The binder covers a surface made up of a helix face, a neighbouring strand and an adjoining loop on a 3'-5' exoribonuclease Rv2179c-like domain-containing protein from Hyphomicrobiales. The binder is a nanobody (VHH) of 119 residues. All structures and binding effects described here are computed predictions, not experimental findings.

Target sequence: MAQDTHAVTHVMVDIETLGTAPGSAILSIGAVAFDPFTEVLGEEAEWHISLHSCTAAGLTMDPSTLLWWLEQSDAARAATFKGRGAGNRLLFVLQEFSGWLSSVRSLYAPRIWAHGASFDPILLDAAYRAVGEKAPWDFRDLRDTRTIFDLAGISSLAEYRCANDVHHSALSDAKVQARAVGDAYRLLGLVKPEVAA

Starting binder sequence: QVQLQESGGGLVQPGGSLRLSCAASGFTFSEYSMSWVRQAPGEGREWVSSIRPKTGKAYYADSVKGRFTIARDNVKNTLYLLMDSLKSDDTAVYYCARFAATVDEGESWGQGTQVTVSS

Backbone model:
Amino acid sequence: MAQDTHAVTHVMVDIETLGTAPGSAILSIGAVAFDPFTEVLGEEAEWHISLHSCTAAGLTMDPSTLLWWLEQSDAARAATFKGRGAGNRLLFVLQEFSGWLSSVRSLYAPRIWAHGASFDPILLDAAYRAVGEKAPWDFRDLRDTRTIFDLAGISSLAEYRCANDVHHSALSDAKVQARAVGDAYRLLGLVKPEVAA
Amino acid sequence: QVQLQESGGGLVQPGGSLRLSCAASGFTFSEYSMSWVRQAPGEGREWVSSIRPKTGKAYYADSVKGRFTIARDNVKNTLYLLMDSLKSDDTAVYYCARFAATVDEGESWGQGTQVTVSS
């Protein structure tokens, strides 16, 4: 049967990577809990991952993606690499990310949103497997912003960026995407289901 | 120099309680997420809990959620782990860790303190 309409936590996830395929190195994870019916953002977190730990786990770097990063602004590279890409070990970041997801969820599994559900959660799943861990979501809990943006007529995310956002950070991008999903819900007339007394 | 020093480990009976402390120096403690990680005999290290610097929000592994409480004192630069309802599965060396705040930093670890849960 369809999932219960009891209060379900929504989480937007964004990653920065050195590739576009499963098995690519993950440089950072940004996540924010949000309520799409009210546009309220909740708990947020961001992790930077040691590139060395990614390659030690067998994750790879894509040459086209690396060259693309070399063409980006100094600010964009700084937000993701912050120098030498030293970060925390991949295993511990993924374990903490799982714990954070557990801390923000309700009684039900959270809905995991990404700007391309075939990208962020899929690359993360590959990273989990590379370190012998299991991703803390089921594929049925994934949600894709591109579908709802098409339905709502949202073609640009620029208007959802706040003055305090750090451009090209995984967390800042996740917050932008979460705000846009909230607006999409409003534009589409979606209302929170009533809970029986 | 970043220094982390754990204390408060020991032998305790199942169902008992214990409080671990970690004294921190050599960095601005209040600006860093702090963590506890444990290692049981013959196993790899397992993340236990983290606490964020600004919000003070705490996160726990499912195996300890509801039984352990992480806390920080930014005035004393001290991290705590309050462990209740201890089980034999909690037997491990417990490490205090400072995870990197930026990609230019590495992890910092304490020496560990032994917790043994045995009847």

Numbering runs sequentially along each chain and follows no antibody scheme. In the starting design, binder framework residues R45, W47 and W109 lie against the target helix carrying F92, Q95 and E96. The binder's CDR2 loop meets target E43, E96 and W100, while CDR3 reaches target K82, N88, R89 and F92. Each trial makes substitutions in the incumbent, the best design so far, and is judged against it.

Trial 1 substitutes F to S at position 99 and A to L at position 100, and the predicted effect on binding is a reduction. In the incumbent, these CDR3 residues sit where the target's loop meets its helix: F99 rests against target N88 and F92, and the A100 backbone hydrogen-bonds to N88. The variant cannot be placed reliably. Lost aromatic surface or added bulk could be responsible, and the pair does not separate them.

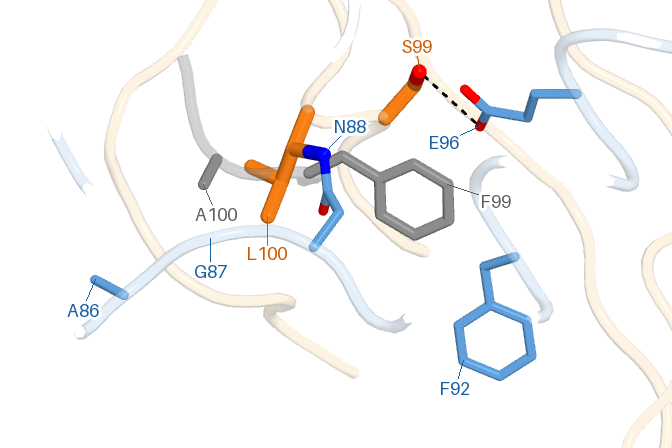
F to S at position 99 and A to L at position 100 near target N88, F92 and E96, with old side chains gray, new ones orange and target residues blue. Only one of the repeated predictions is pictured each time, with dashes for its possible hydrogen bonds; the text counts only contacts that most of the models share.

When trial 2 puts V to P at position 103 and E to D at position 107 into CDR3, predicted affinity falls. Beforehand, binder V103 touches target K82, and binder E107 holds target R89 through a salt bridge and a hydrogen bond to its backbone. The variant's binding geometry is uncertain, and neither substitution can be blamed alone.

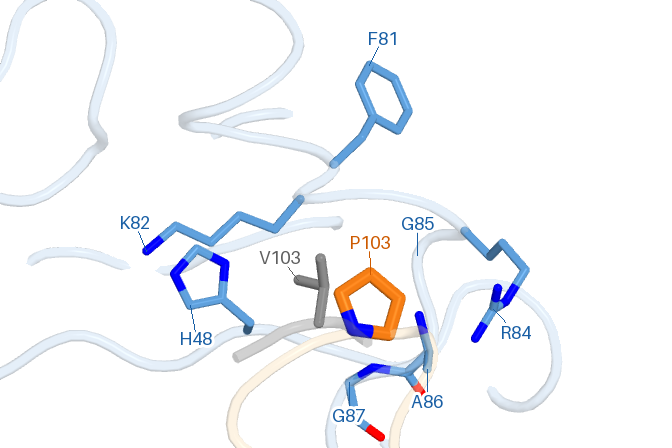
V to P at position 103, overlaid on the incumbent's pose near target H48, F81 and K82.

Edited in trial 3 by E to T at position 107, the binder is expected to bind less strongly. Threonine is short and neutral, so it cannot keep the salt bridge to target R89. That loss is a plausible cause, although there is no dependable model of the new contacts.

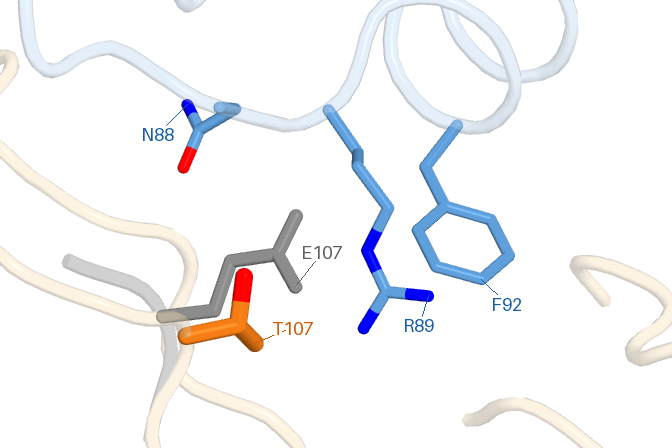
E to T at position 107, overlaid on the incumbent's pose near target N88, R89 and F92.

In trial 4, the computed effect of F to Q at position 99 is a reduction in binding. A flexible polar amide replaces the ring that lies against target N88 and F92. The new arrangement is unresolved, but glutamine is probably a poorer partner for the target's aromatic ring.

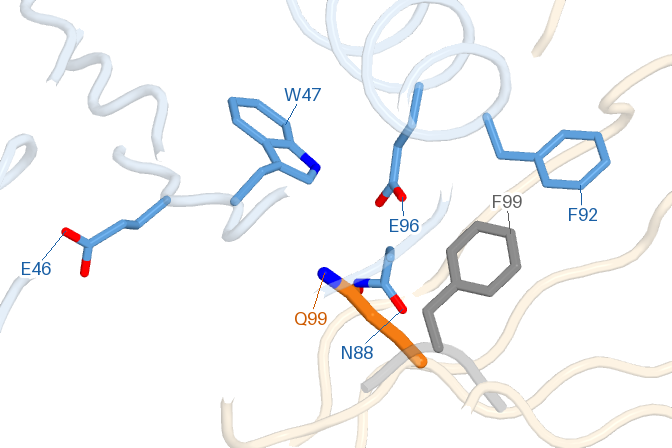
F to Q at position 99, overlaid on the incumbent's pose near target W47, N88, F92 and E96.

When trial 5 combines S to K at position 50 with F to Q at position 99, predicted affinity falls sharply. The small CDR2 residue S50 hydrogen-bonds to target E96, and the variant has no reliable placement. The loss exceeds that from the glutamine alone, which suggests that lysine fits poorly here despite a charge complementary to E96.

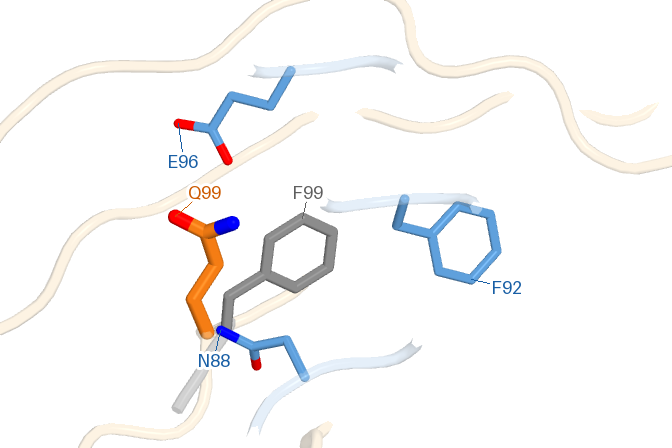
F to Q at position 99 in the double variant, overlaid on the incumbent's pose near target N88, F92 and E96.

With V to Y at position 103 in trial 6, the binder is predicted to bind more strongly. Valine sits against target K82, whereas tyrosine only grazes it, and binder D62 loses its hydrogen bond to target S102. These contacts do not explain the gain. The variant replaces the starting design as the incumbent.

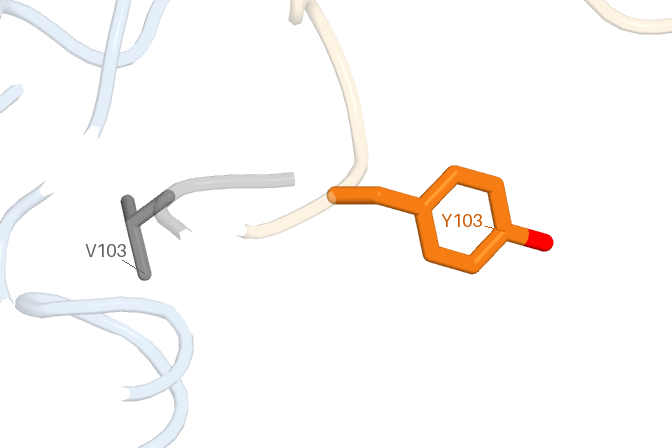
V to Y at position 103, with the old binder overlaid on the new pose and no target residue close enough to draw.

The modelled effect of E to S at position 105, in trial 7, is a large reduction in binding. This CDR3 glutamate makes only marginal contact with target A86 and G87, and the serine variant cannot be positioned with confidence. So slight a contact does not account for the loss.

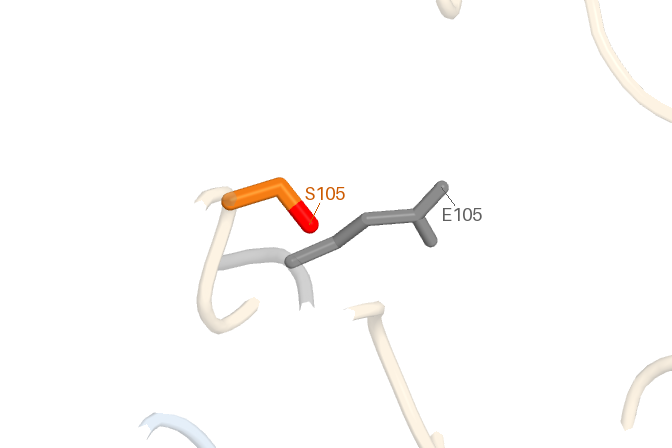
E to S at position 105, with no target residue near enough to show.

When trial 8 introduces K to D at position 57 and F to N at position 99, predicted affinity drops steeply. Binder K57, in CDR2, lies against target E43, so aspartate could bring like charges together, while asparagine removes the ring beside target F92. Either could contribute, and the variant's contacts remain uncertain.

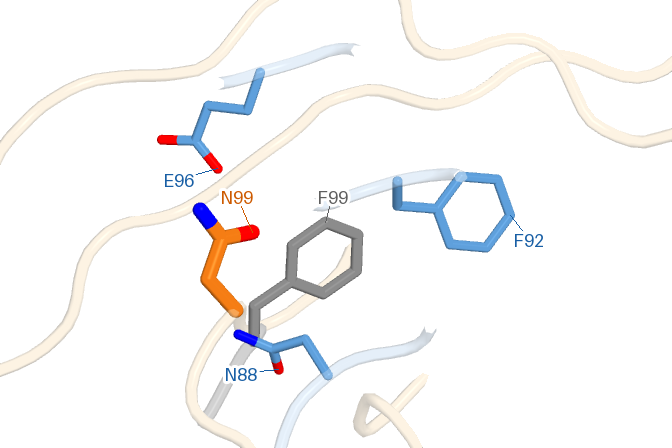
F to N at position 99, overlaid on the incumbent's pose near target N88, F92 and E96.

Carrying only E to D at position 107, the binder of trial 9 is expected to bind far less strongly. The glutamate lies along target N88 and R89 and engages both the side chain and backbone of R89. Aspartate keeps the charge but is one methylene shorter. No trustworthy complex emerges, but the result implies that reach matters here.

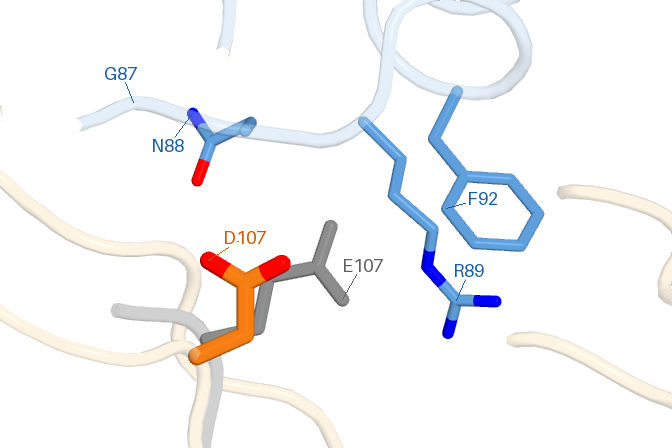
E to D at position 107, overlaid on the incumbent's pose near target N88, R89 and F92.

In trial 10, the predicted effect of E to N at position 105 is a large reduction in binding. Asparagine keeps a polar group at the position bordering target A86 and G87, but it is shorter and uncharged. The variant's placement is doubtful, and polarity alone appears insufficient.

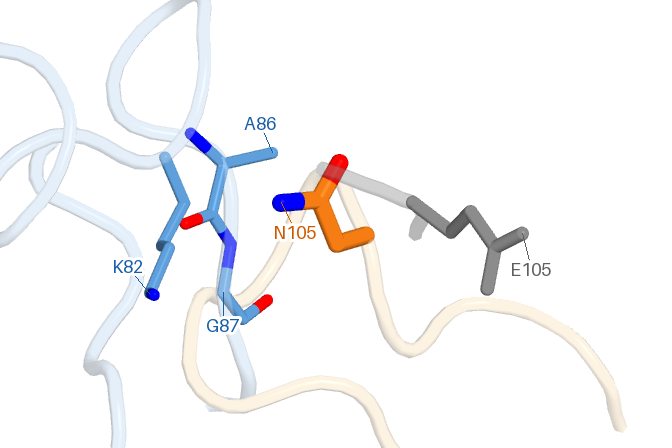
E to N at position 105, overlaid on the incumbent's pose near target K82, A86 and G87.

When trial 11 puts E to R at position 105 into the binder, computed affinity falls greatly. The new contacts are again undetermined. Serine, asparagine and arginine all remove a negative charge, which might suit a target loop bearing K82 and R89 or help to shape CDR3. The glutamate's sparse contacts establish neither explanation.

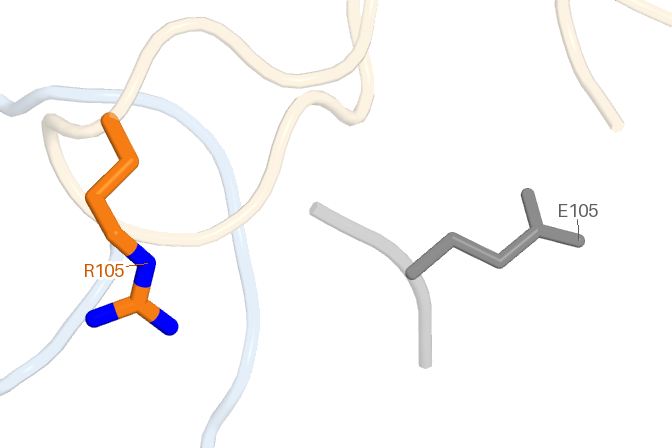
E to R at position 105, overlaid on the incumbent's pose with no target residue within drawing range.

Edited by K to Y at position 57 in trial 12, the binder is predicted to bind far more strongly. Tyrosine keeps the contact with target E43 and also reaches target S103, hydrogen-bonding to its side chain and backbone. Binder Y59 exchanges contact with S103 for packing and a hydrogen bond with target E96, and binder D62 regains its bond to target S102. A ring spanning strand and helix probably seats this side of the interface better. The substitution is carried forward.

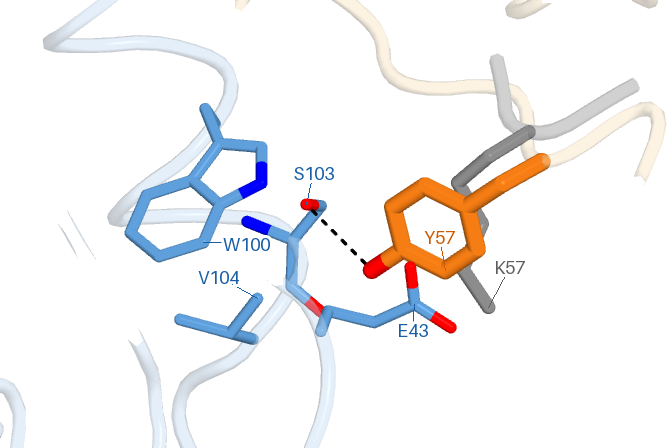
K to Y at position 57, with target E43, W100, S103 and V104.

The computed effect of G to Y at position 106, in trial 13, is a large reduction in binding. This CDR3 glycine has no consistent target contact, and the variant has no dependable bound structure. The loop may need glycine's small size or backbone freedom between binder E105 and E107.

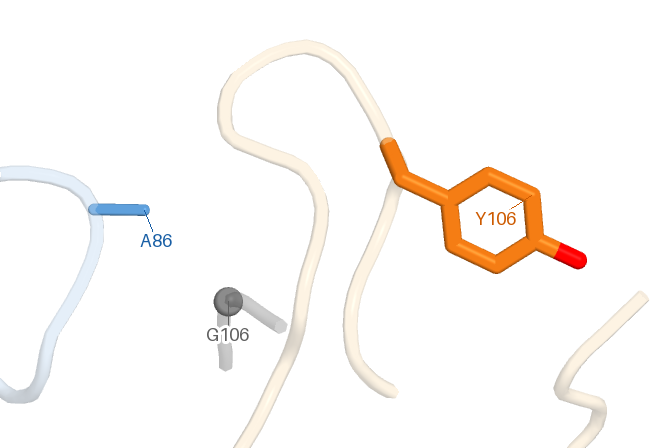
G to Y at position 106, overlaid on the incumbent's pose near target A86.

When trial 14 introduces F to I at position 99, predicted affinity falls sharply. Phenylalanine fits closely against target N88 and F92, whereas isoleucine only brushes these residues and target E96. Hydrophobicity alone seems inadequate, and together with the glutamine result this points to a need for the broad, flat ring.

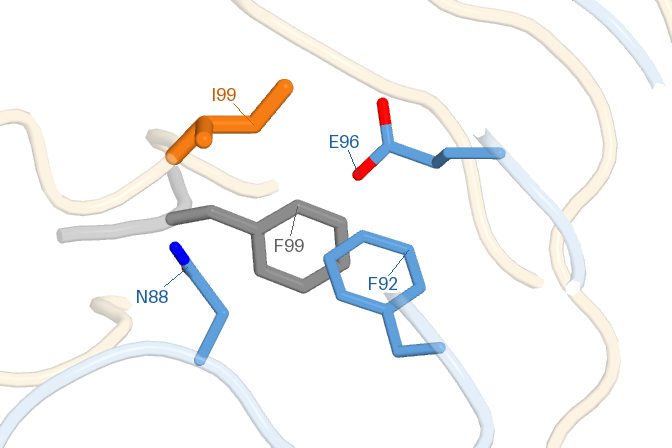
F to I at position 99, with target N88, F92 and E96.

With R to K at position 52 in trial 15, the binder is expected to bind more strongly. Both CDR2 residues hydrogen-bond to the backbone of target E44, but lysine adds a salt bridge to target E43. The shorter side chain seems to position its charge better against this acidic strand, and the variant becomes the incumbent.

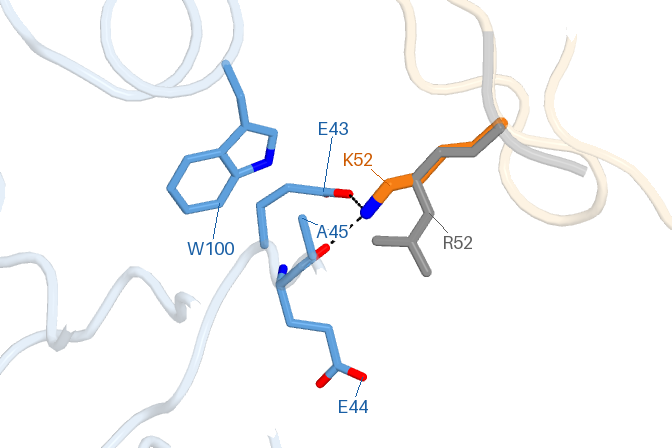
R to K at position 52, with target E43, E44, A45 and W100.

Trial 16 pairs Y to F at position 57 with Y to P at position 103, and the predicted effect on binding is an improvement. Binder F57 gives up the hydrogen bonds to target S103, stays against E43 and S103, and adds hydrophobic contact with target W100 and V104. Where binder Y103 rests on target K82, proline also meets target H48 and T80 and may stiffen CDR3. Both substitutions are kept, though neither can be credited alone. Taken with trial 9, this suggests that the aspartate accounts for the loss in trial 2.

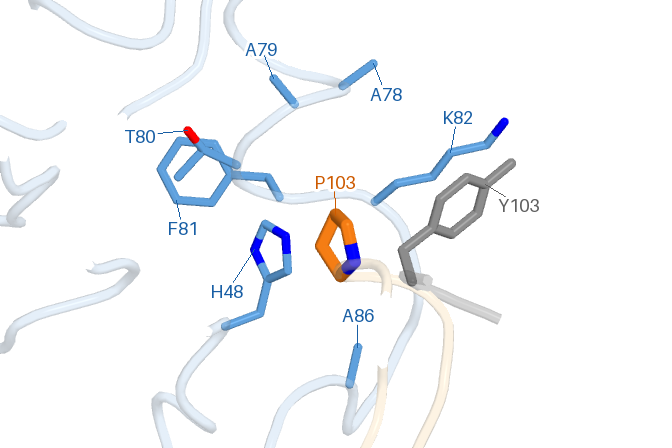
Y to P at position 103, with target H48, T80, F81 and K82.

When trial 17 puts P to D at position 103 into the binder, modelled affinity falls. Aspartate loses target H48 and T80 and only skims K82 and G83, forming no salt bridge. Binder D104 loses its packing and backbone hydrogen bond with target K82, and binder A100 loses contact with target G87, consistent with a less well seated loop.

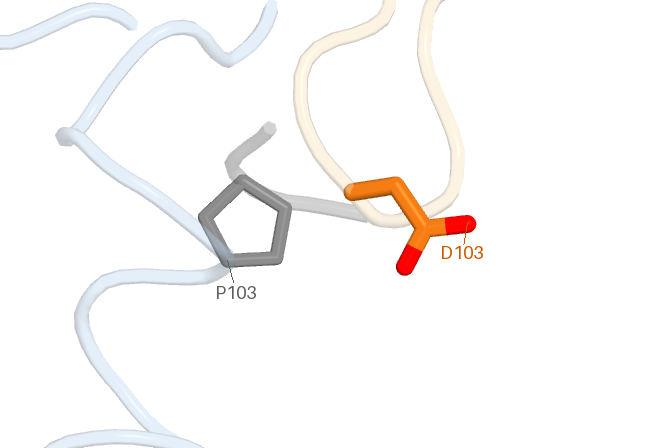
P to D at position 103, with the old binder overlaid on the new pose and no target residue close enough to draw.

Edited by P to W at position 103 in trial 18, the binder is predicted to bind less strongly. Tryptophan spreads along the target from A78 to G83 but leaves H48. The backbone hydrogen bond from binder D104 to target K82 disappears, as does the salt bridge from binder K52 to target E43. The broader contact apparently does not repay these losses.

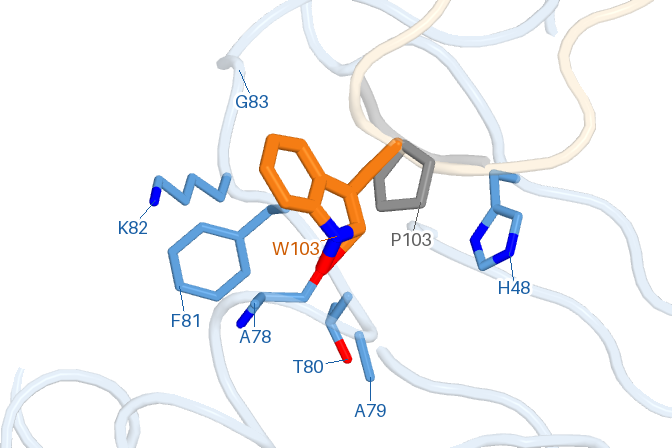
P to W at position 103, with target H48 and A78 through G83.

The best design overall is that of trial 16, which is predicted to bind far better than the start and has a confidently modelled interface. Its net substitutions are R to K at position 52, K to F at position 57 and V to P at position 103.

Final binder sequence: QVQLQESGGGLVQPGGSLRLSCAASGFTFSEYSMSWVRQAPGEGREWVSSIKPKTGFAYYADSVKGRFTIARDNVKNTLYLLMDSLKSDDTAVYYCARFAATPDEGESWGQGTQVTVSS

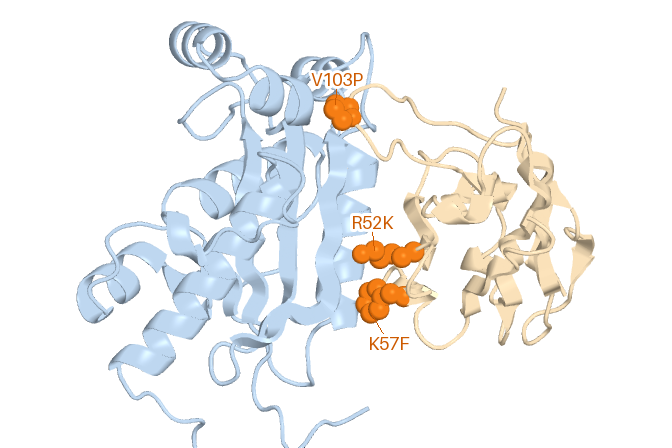
The final complex, with the target pale blue, the binder pale orange and the side chains that differ from the start as orange spheres.

The predictions favor a binder that covers the target helix with aromatic and hydrophobic surface. Binder V37, R45, F99 and W109 surround target F92, and phenylalanine is preferred to every alternative tried at position 99. Binder W47 lies over target Q95 to G99, binder S50 and Y59 hydrogen-bond to target E96, and binder D62 and K65 bond to target S102, although most of these positions are not varied. Toward the acidic strand, the favored binder residues are lysine at 52, paired with target E43, and an aromatic ring at 57.

Along the target loop, the predictions favor a CDR3 with proline at 103, backbone hydrogen bonds to target K82, G87 and N88, glutamate at 105, glycine at 106, and a full-length glutamate at 107 to reach target R89. They argue against shortening or neutralizing either glutamate, adding bulk at binder position 106 and probably at 50, and enlarging position 103 at the expense of polar contacts elsewhere in the interface.